How does a small protein grip a helical surface where positively charged lysines lie among polar groups and patches of hydrocarbon? Each group it covers must give up contact with water and needs something in return. That is the problem posed by this target, a ribosomal subunit interface protein from the Parcubacteria group.

Target sequence: MRINIKATNFELTAAIKSHVEEKFGALDKYFDNIQGVDVELGLITKGQQKGEIYFCEANVSVPKKLIRFRKEYEDMMKAINDVKKGIQNEIQKYKEMLRS

Starting minibinder, 72 residues: MTDDELDEVENAFYDVMGRLQRKMRETGDLGHPEEHRELQALLDRMPPKARRINEGLLREAIERVARELAAQ

The two are predicted to dock like this:
């Protein structure tokens, strides 16, 4: 399964890349026909006096559907974890629809 | 360990890491034994691969604040 990562206004370090790859790589155990995963990480608010807001957006390609999930948090790592969980839940809904 | 259980441990780890970074910035000191002990306890609960990745994230977080402090 190929995972593409794009970073916007944000340094994509080796540790962050590894975390993204580990989290989204685990999606294979929830559905065996994932066609691709595109993850974007970024800083929304730069130079603001209050709070930097990070985002994570994942677009997961499955047959006949693009599953998209996005979260914004003050913590990038929590955003990554929450987006992966959101995608995981959407994959479960997609699989249930295939059975109906 | 389920994915949900690991996420909970990791999110707690990120909370403590953020607290450590704030204390480092406020005091100019990289120590803070309480936070380092909490972080280690959380790392010890992680599977080996997740532990190594999160150790890397922690190292990067500390180095980032250290660079900021050195530039002041």
């Amino acid at each position: 399964m190929r995972i593409n990562i794009k970073a916007t206004n944000f340094e994509l370090t080796a540790a962050i890349k590894s975390h993204v790859e580990e989290k989204f790589g685990a999606l294979d155990k929830y559905f065996d026909n994932i066609q691709g995963v595109d993850v974007e990480l970024g800083l929304i608010t730069k130079g603001q006096q209050k709070g930097e807001i990070y985002f994570c957006e994942a677009n997961v390609s499955v047959p006949k559907k693009l599953i998209r999930f996005r979260k914004e948090y003050e913590d990038m790592m929590k955003a990554i974890n929450d987006v992966k969980k959101g995608i995981q839940n959407e994959i479960q809904k997609y699989k249930e629809m295939l059975r109906s | 360990m389920t994915d949900d259980e690991l996420d909970e441990v990791e999110n707690a780890f990120y909370d403590v890491m953020g607290r450590l970074q704030r204390k480092m910035r406020e005091t100019g000191d990289l120590g803070h034994p309480e936070e380092h002990r909490e972080l280690q306890a959380l790392l010890d609960r992680m599977p080996p691969k997740a532990r190594r990745i999160n150790e890397g994230l922690l190292r990067e977080a500390i180095e980032r604040v250290a660079r900021e402090l050195a530039a002041q």

All structures here are computed models, and every binding outcome is a prediction drawn from them rather than a measurement. The binder meets the target with helices 1 and 3. Each variant is built on, and compared with, the best design so far, called the incumbent. Mutations always refer to the binder.

What happens with L6->F in helix 1 and E60->M in helix 3? Result: The calculation strongly disfavors the pair. L6 only grazes target K23, while E60 hydrogen-bonds to target T13 and the A15 backbone and rests against both residues. Methionine is poorly suited to those bonds, but the variant has no reliable pose, and either mutation could be responsible.

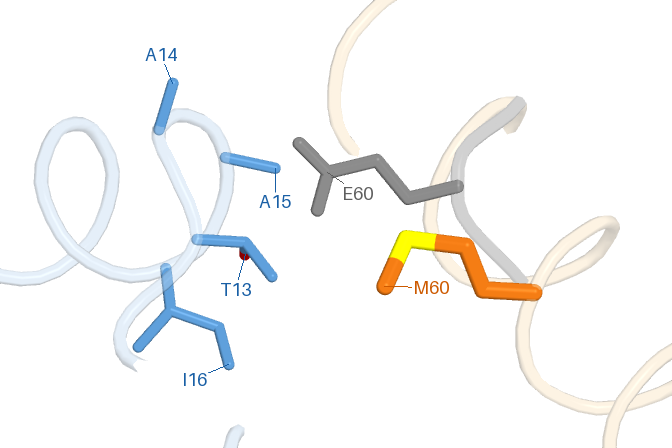
E60->M near target T13 and A15, with the old side chain gray, the new one orange and target residues blue. Throughout, dashed lines are the polar contacts of just the one model drawn; the discussion ignores those that don't recur across predictions.

How about lengthening two helix 1 side chains, N11->Q and D15->E? Result: This is predicted to be highly deleterious. N11 lies against target K78 and hydrogen-bonds to N81, and D15 forms a salt bridge with K78. The variant cannot be placed confidently. Since the functional groups are unchanged, reach may matter at one or both positions.

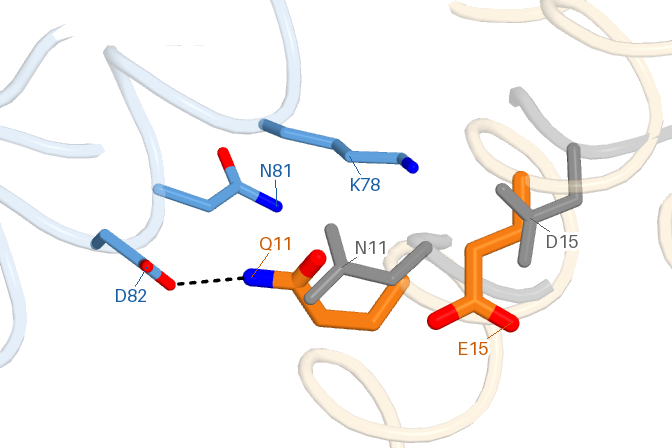
N11->Q and D15->E beside target K78, N81 and D82.

What do I53->L and E60->D do in helix 3? Result: The variant is far inferior by the score. I53 packs against target S18, H19 and E22, which leucine merely brushes. D60 holds target T13 but lets go of A15. The binder shifts, making new contacts through Y14 and Q21 while losing links to target Y30, K84 and, from E10, N81. Looser packing is a plausible cause, though neither mutation is isolated.

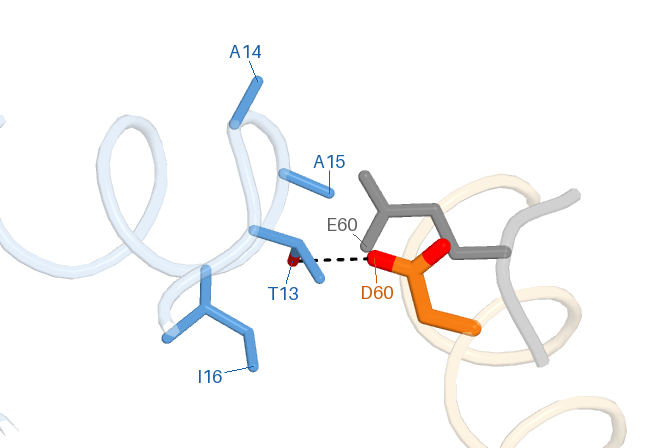
E60->D near target T13 and A15.

What about Y14->S in helix 1 with E60->L? Result: The combination is predicted to be very harmful. Y14 hydrogen-bonds to target H19 and packs against M77 and K78. Serine lacks that bulk, and leucine lacks the hydrogen-bonding group of E60. With no trustworthy pose, the two effects cannot be separated.

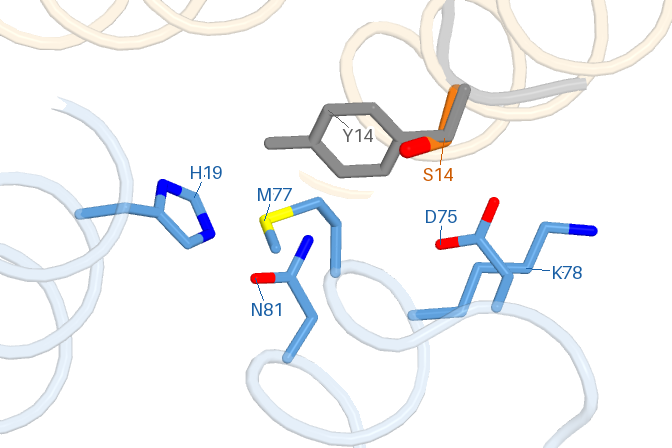
Y14->S, laid onto the earlier design's pose, near target H19, M77 and K78.

How does D3->V fare at the start of helix 1? Result: It is disfavored by the calculation. D3 forms salt bridges with target K29 and K84 and a hydrogen bond with Y30. Valine only skims Y30 and K84, probably leaving this positive patch without a suitable partner.

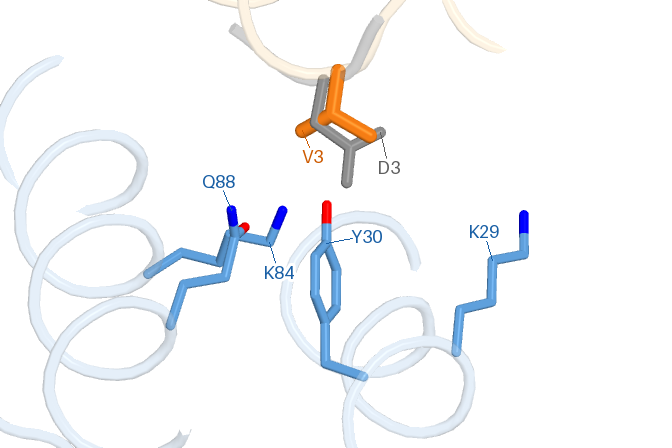
D3->V among target K29, Y30 and K84.

And D3->H at the same position? Result: Histidine is predicted to be strongly deleterious. It hydrogen-bonds to target K29 but replaces neither salt bridge, although binder D7 now pairs with K84. Both substitutions suggest that negative charge matters here. The contacts do not explain why histidine does worse than valine.

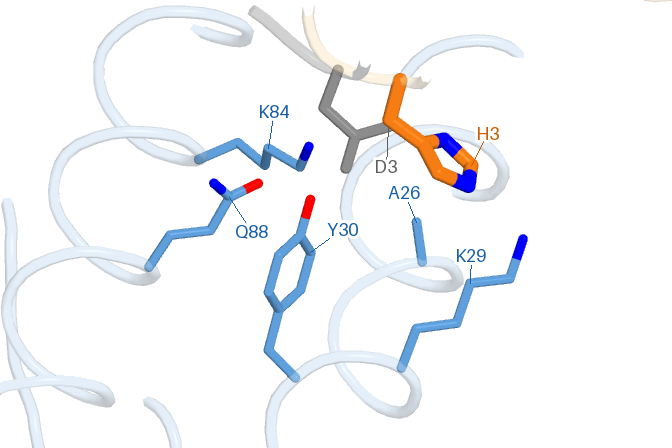
D3->H among target K29, Y30 and K84.

What follows from D4->E in helix 1 and I53->V? Result: The score puts this variant far below the incumbent. The faint contact of D4 with target K85 disappears, and the smaller valine only grazes H19. The binder again shifts, gaining contacts through N11, Y14 and M17 but losing the same links as with I53->L. That repetition hints that isoleucine helps seat the binder, though both variants carry a second mutation.

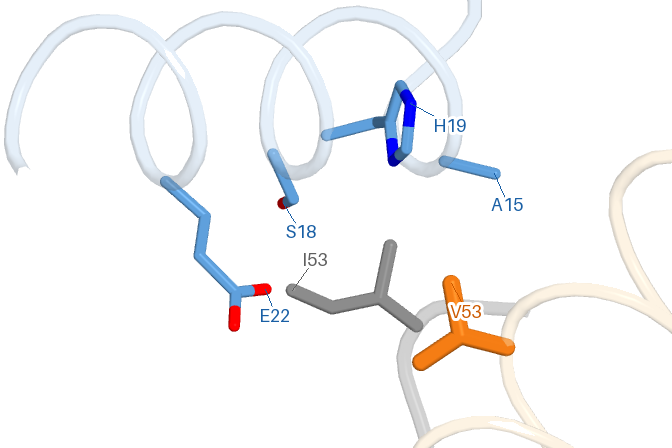
I53->V facing target S18, H19 and E22.

What if tyrosines enter helices 1 and 3, as D15->Y and G56->Y? Result: Together they are heavily disfavored by the calculation. Y15 gives up the salt bridge and scarcely reaches target K78. Y56 packs against target A15, which glycine hardly touched, but binder E60 loses its hold on A15. The ring may simply displace an existing interaction.

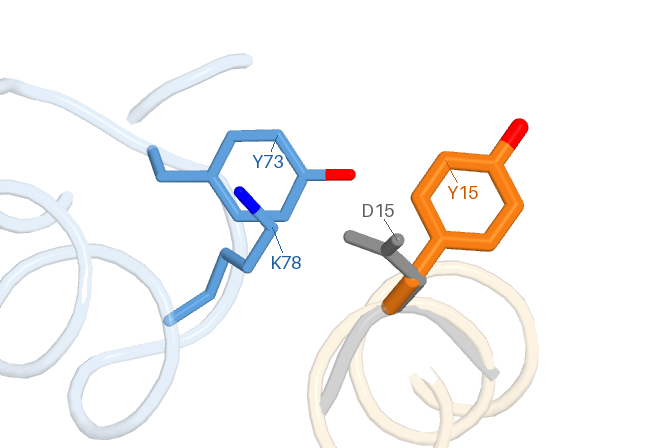
D15->Y near target Y73 and K78, with the old binder laid onto the new pose.

How do E10->L in helix 1 and K49->R in helix 3 perform? Result: They are predicted to be very harmful. E10 forms a salt bridge with target K23 and a hydrogen bond with N81, while K49 packs against and pairs with target E22. Arginine keeps its position's charge and leucine does not, making E10->L the likelier culprit, but no dependable pose emerges.

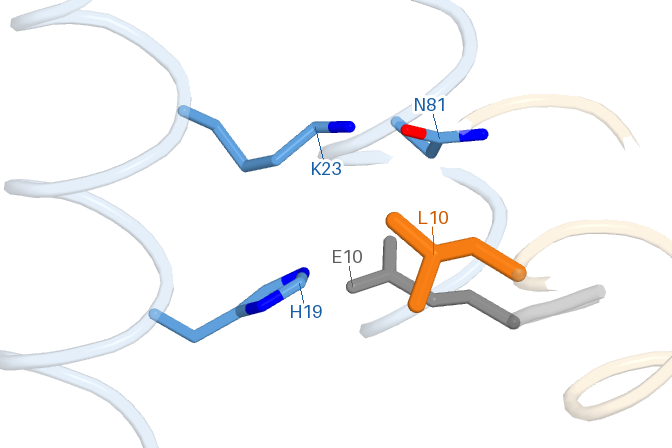
E10->L near target H19, K23 and N81.

What does E10->R do alone? Result: It is far inferior by the score. Again the model cannot settle on a pose. A positive side chain replaces the partner of target K23, so repulsion is a reasonable inference, and both variants at this position fit a need for an acid.

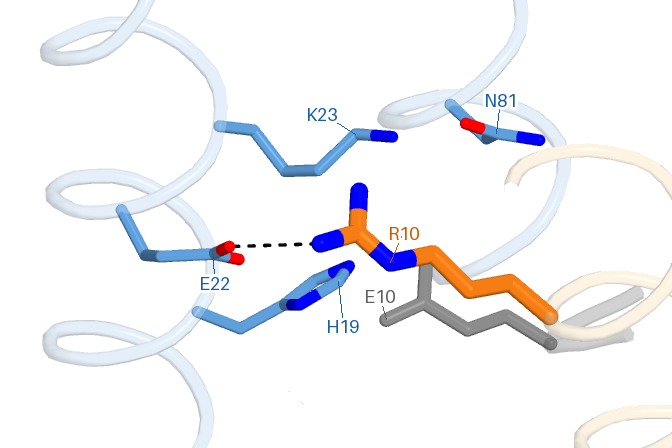
E10->R near target H19, E22, K23 and N81.

What about V9->L and A12->E in helix 1? Result: The pair is predicted to be neutral, and the incumbent stays. Neither position has a lasting contact with the target before or after, which probably explains the tolerance.

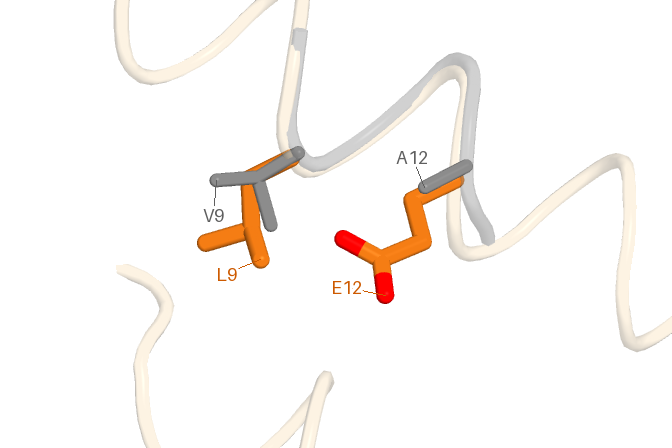
V9->L and A12->E, with no target residue close enough to be drawn.

What happens when Y14->F removes a hydroxyl? Result: The mutation is predicted to be beneficial and is carried forward in a new incumbent. The hydrogen bond to target H19 goes, but the ring packs against H19 as well as M77 and K78. Burying a hydroxyl means stripping its water, and that bond may not have repaid the cost.

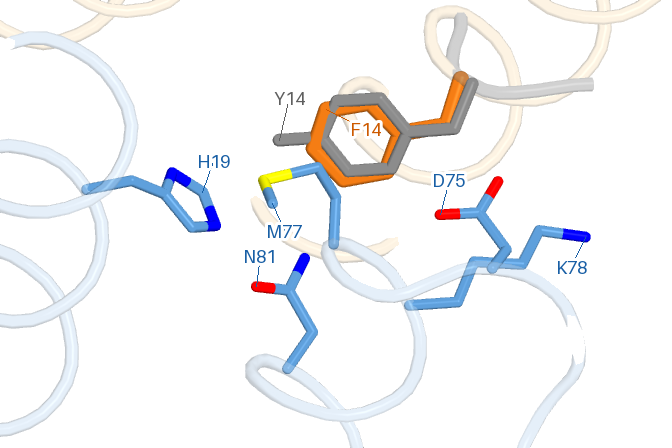
Y14->F beside target H19, M77 and K78.

How does the new incumbent respond to L6->R and F14->N? Result: The calculation disfavors them by a wide margin, and the pose is unresolved. Arginine adds positive charge where L6 grazed target K23, and asparagine replaces the ring lying on H19, M77 and K78 with a small polar group. Either could be costly.

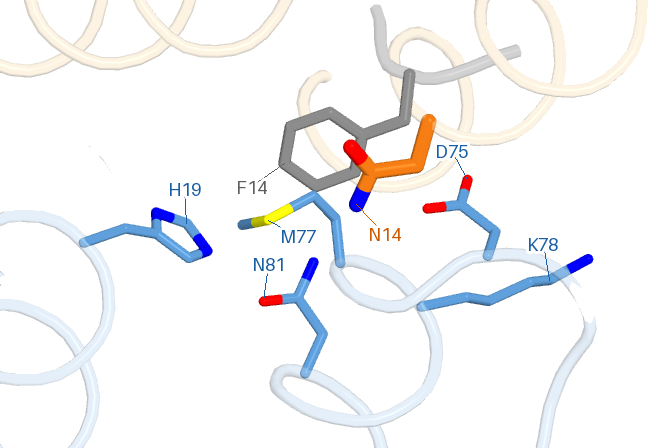
F14->N beside target H19, M77 and K78.

What does swapping acid for amide with E60->Q do? Result: It is predicted to be harmful. Glutamine keeps the hydrogen bond and packing with target T13 but loses the contacts with A15. A carboxylate may be the better acceptor for the backbone NH there.

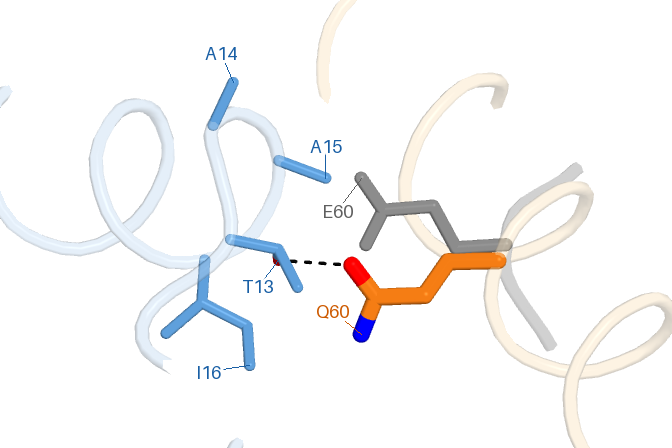
E60->Q near target T13 and A15.

What about the branched side chains of L6->V and F14->I? Result: This variant is much inferior by the score. V6 loses touch with the target, and I14 packs against M77 and K78 but not H19. The D3 bridge to target K84, the E10 bond to N81 and N11 packing on K78 also vanish. A flat ring may support helix 1 better, though L6->V could contribute.

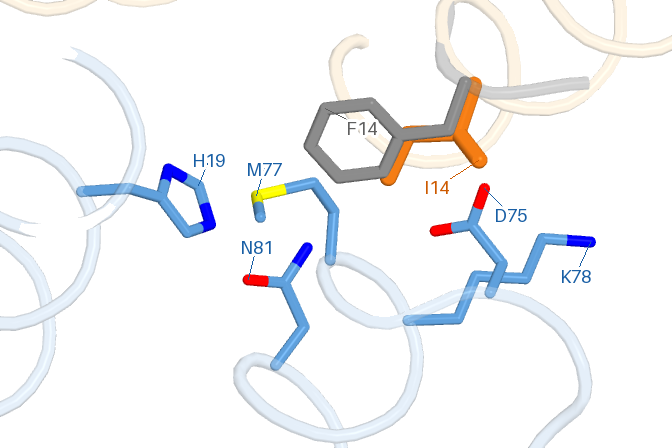
F14->I beside target H19, M77 and K78.

How do L57->I and E60->D work together in helix 3? Result: The pair is favored by the calculation and becomes the incumbent. I57 retains the packing of leucine against target A15, H19 and M77, but not I16. D60 holds T13 without A15. Binder F14 loses contact with H19, and binder D15 approaches the like-charged target D75. These contacts do not explain the gain, and neither mutation can take sole credit. Still, E60->D also appeared in the poorly rated I53->L variant, so its company evidently matters.

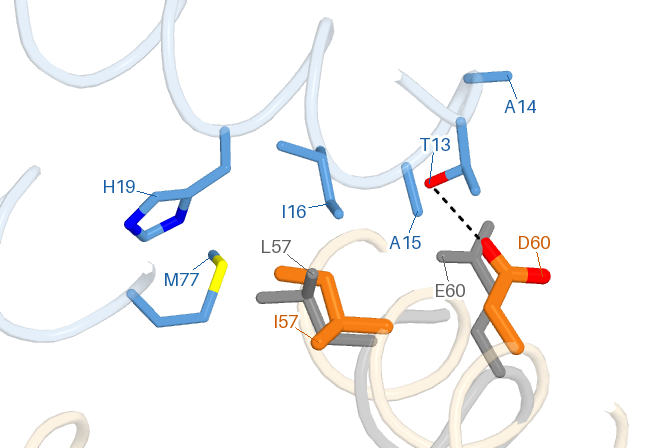
L57->I and E60->D near target T13, A15, I16, H19 and M77.

The best design overall carries Y14->F, L57->I and E60->D. It is predicted to be far superior to the start, with a confidently modeled interface.

Final sequence: MTDDELDEVENAFFDVMGRLQRKMRETGDLGHPEEHRELQALLDRMPPKARRINEGILRDAIERVARELAAQ

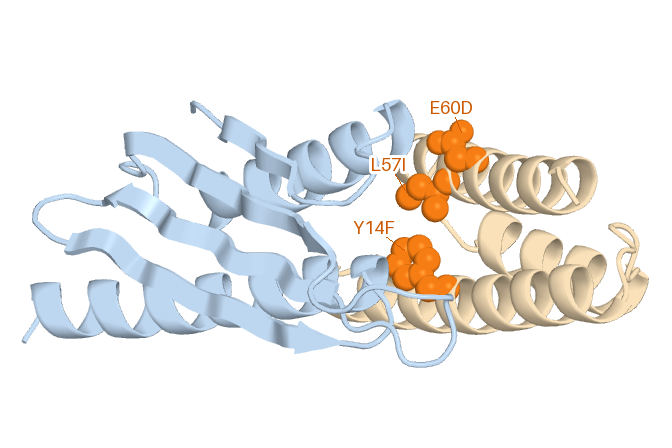
The final complex, with the target pale blue, the binder pale orange and side chains that differ from the start as orange spheres.

For this target, the predictions favor acids along helix 1 facing the lysines: binder D3 with K29 and K84, D7 and E10 with K23, D15 with K78 and, in the final model, D4 with K85. Binder N11 supplies a short amide for target N81, and binder K49 a positive partner for target E22. The evidence is most direct for D3 and E10, which were mutated alone.

The favored nonpolar contacts are a phenylalanine at binder position 14, against target M77 and K78, and isoleucines at 53 and 57, covering target A15, S18, H19, E22 and M77 between them. At position 60, the predictions favor an acid beside target T13, with aspartate succeeding alongside I57. They argue against removing or reversing the charges at 3 and 10 or neutralizing 60. Less certainly, because the mutations came in pairs, they also discourage dropping the ring at 14, reshaping I53, lengthening 11 and 15, or adding bulk at 56.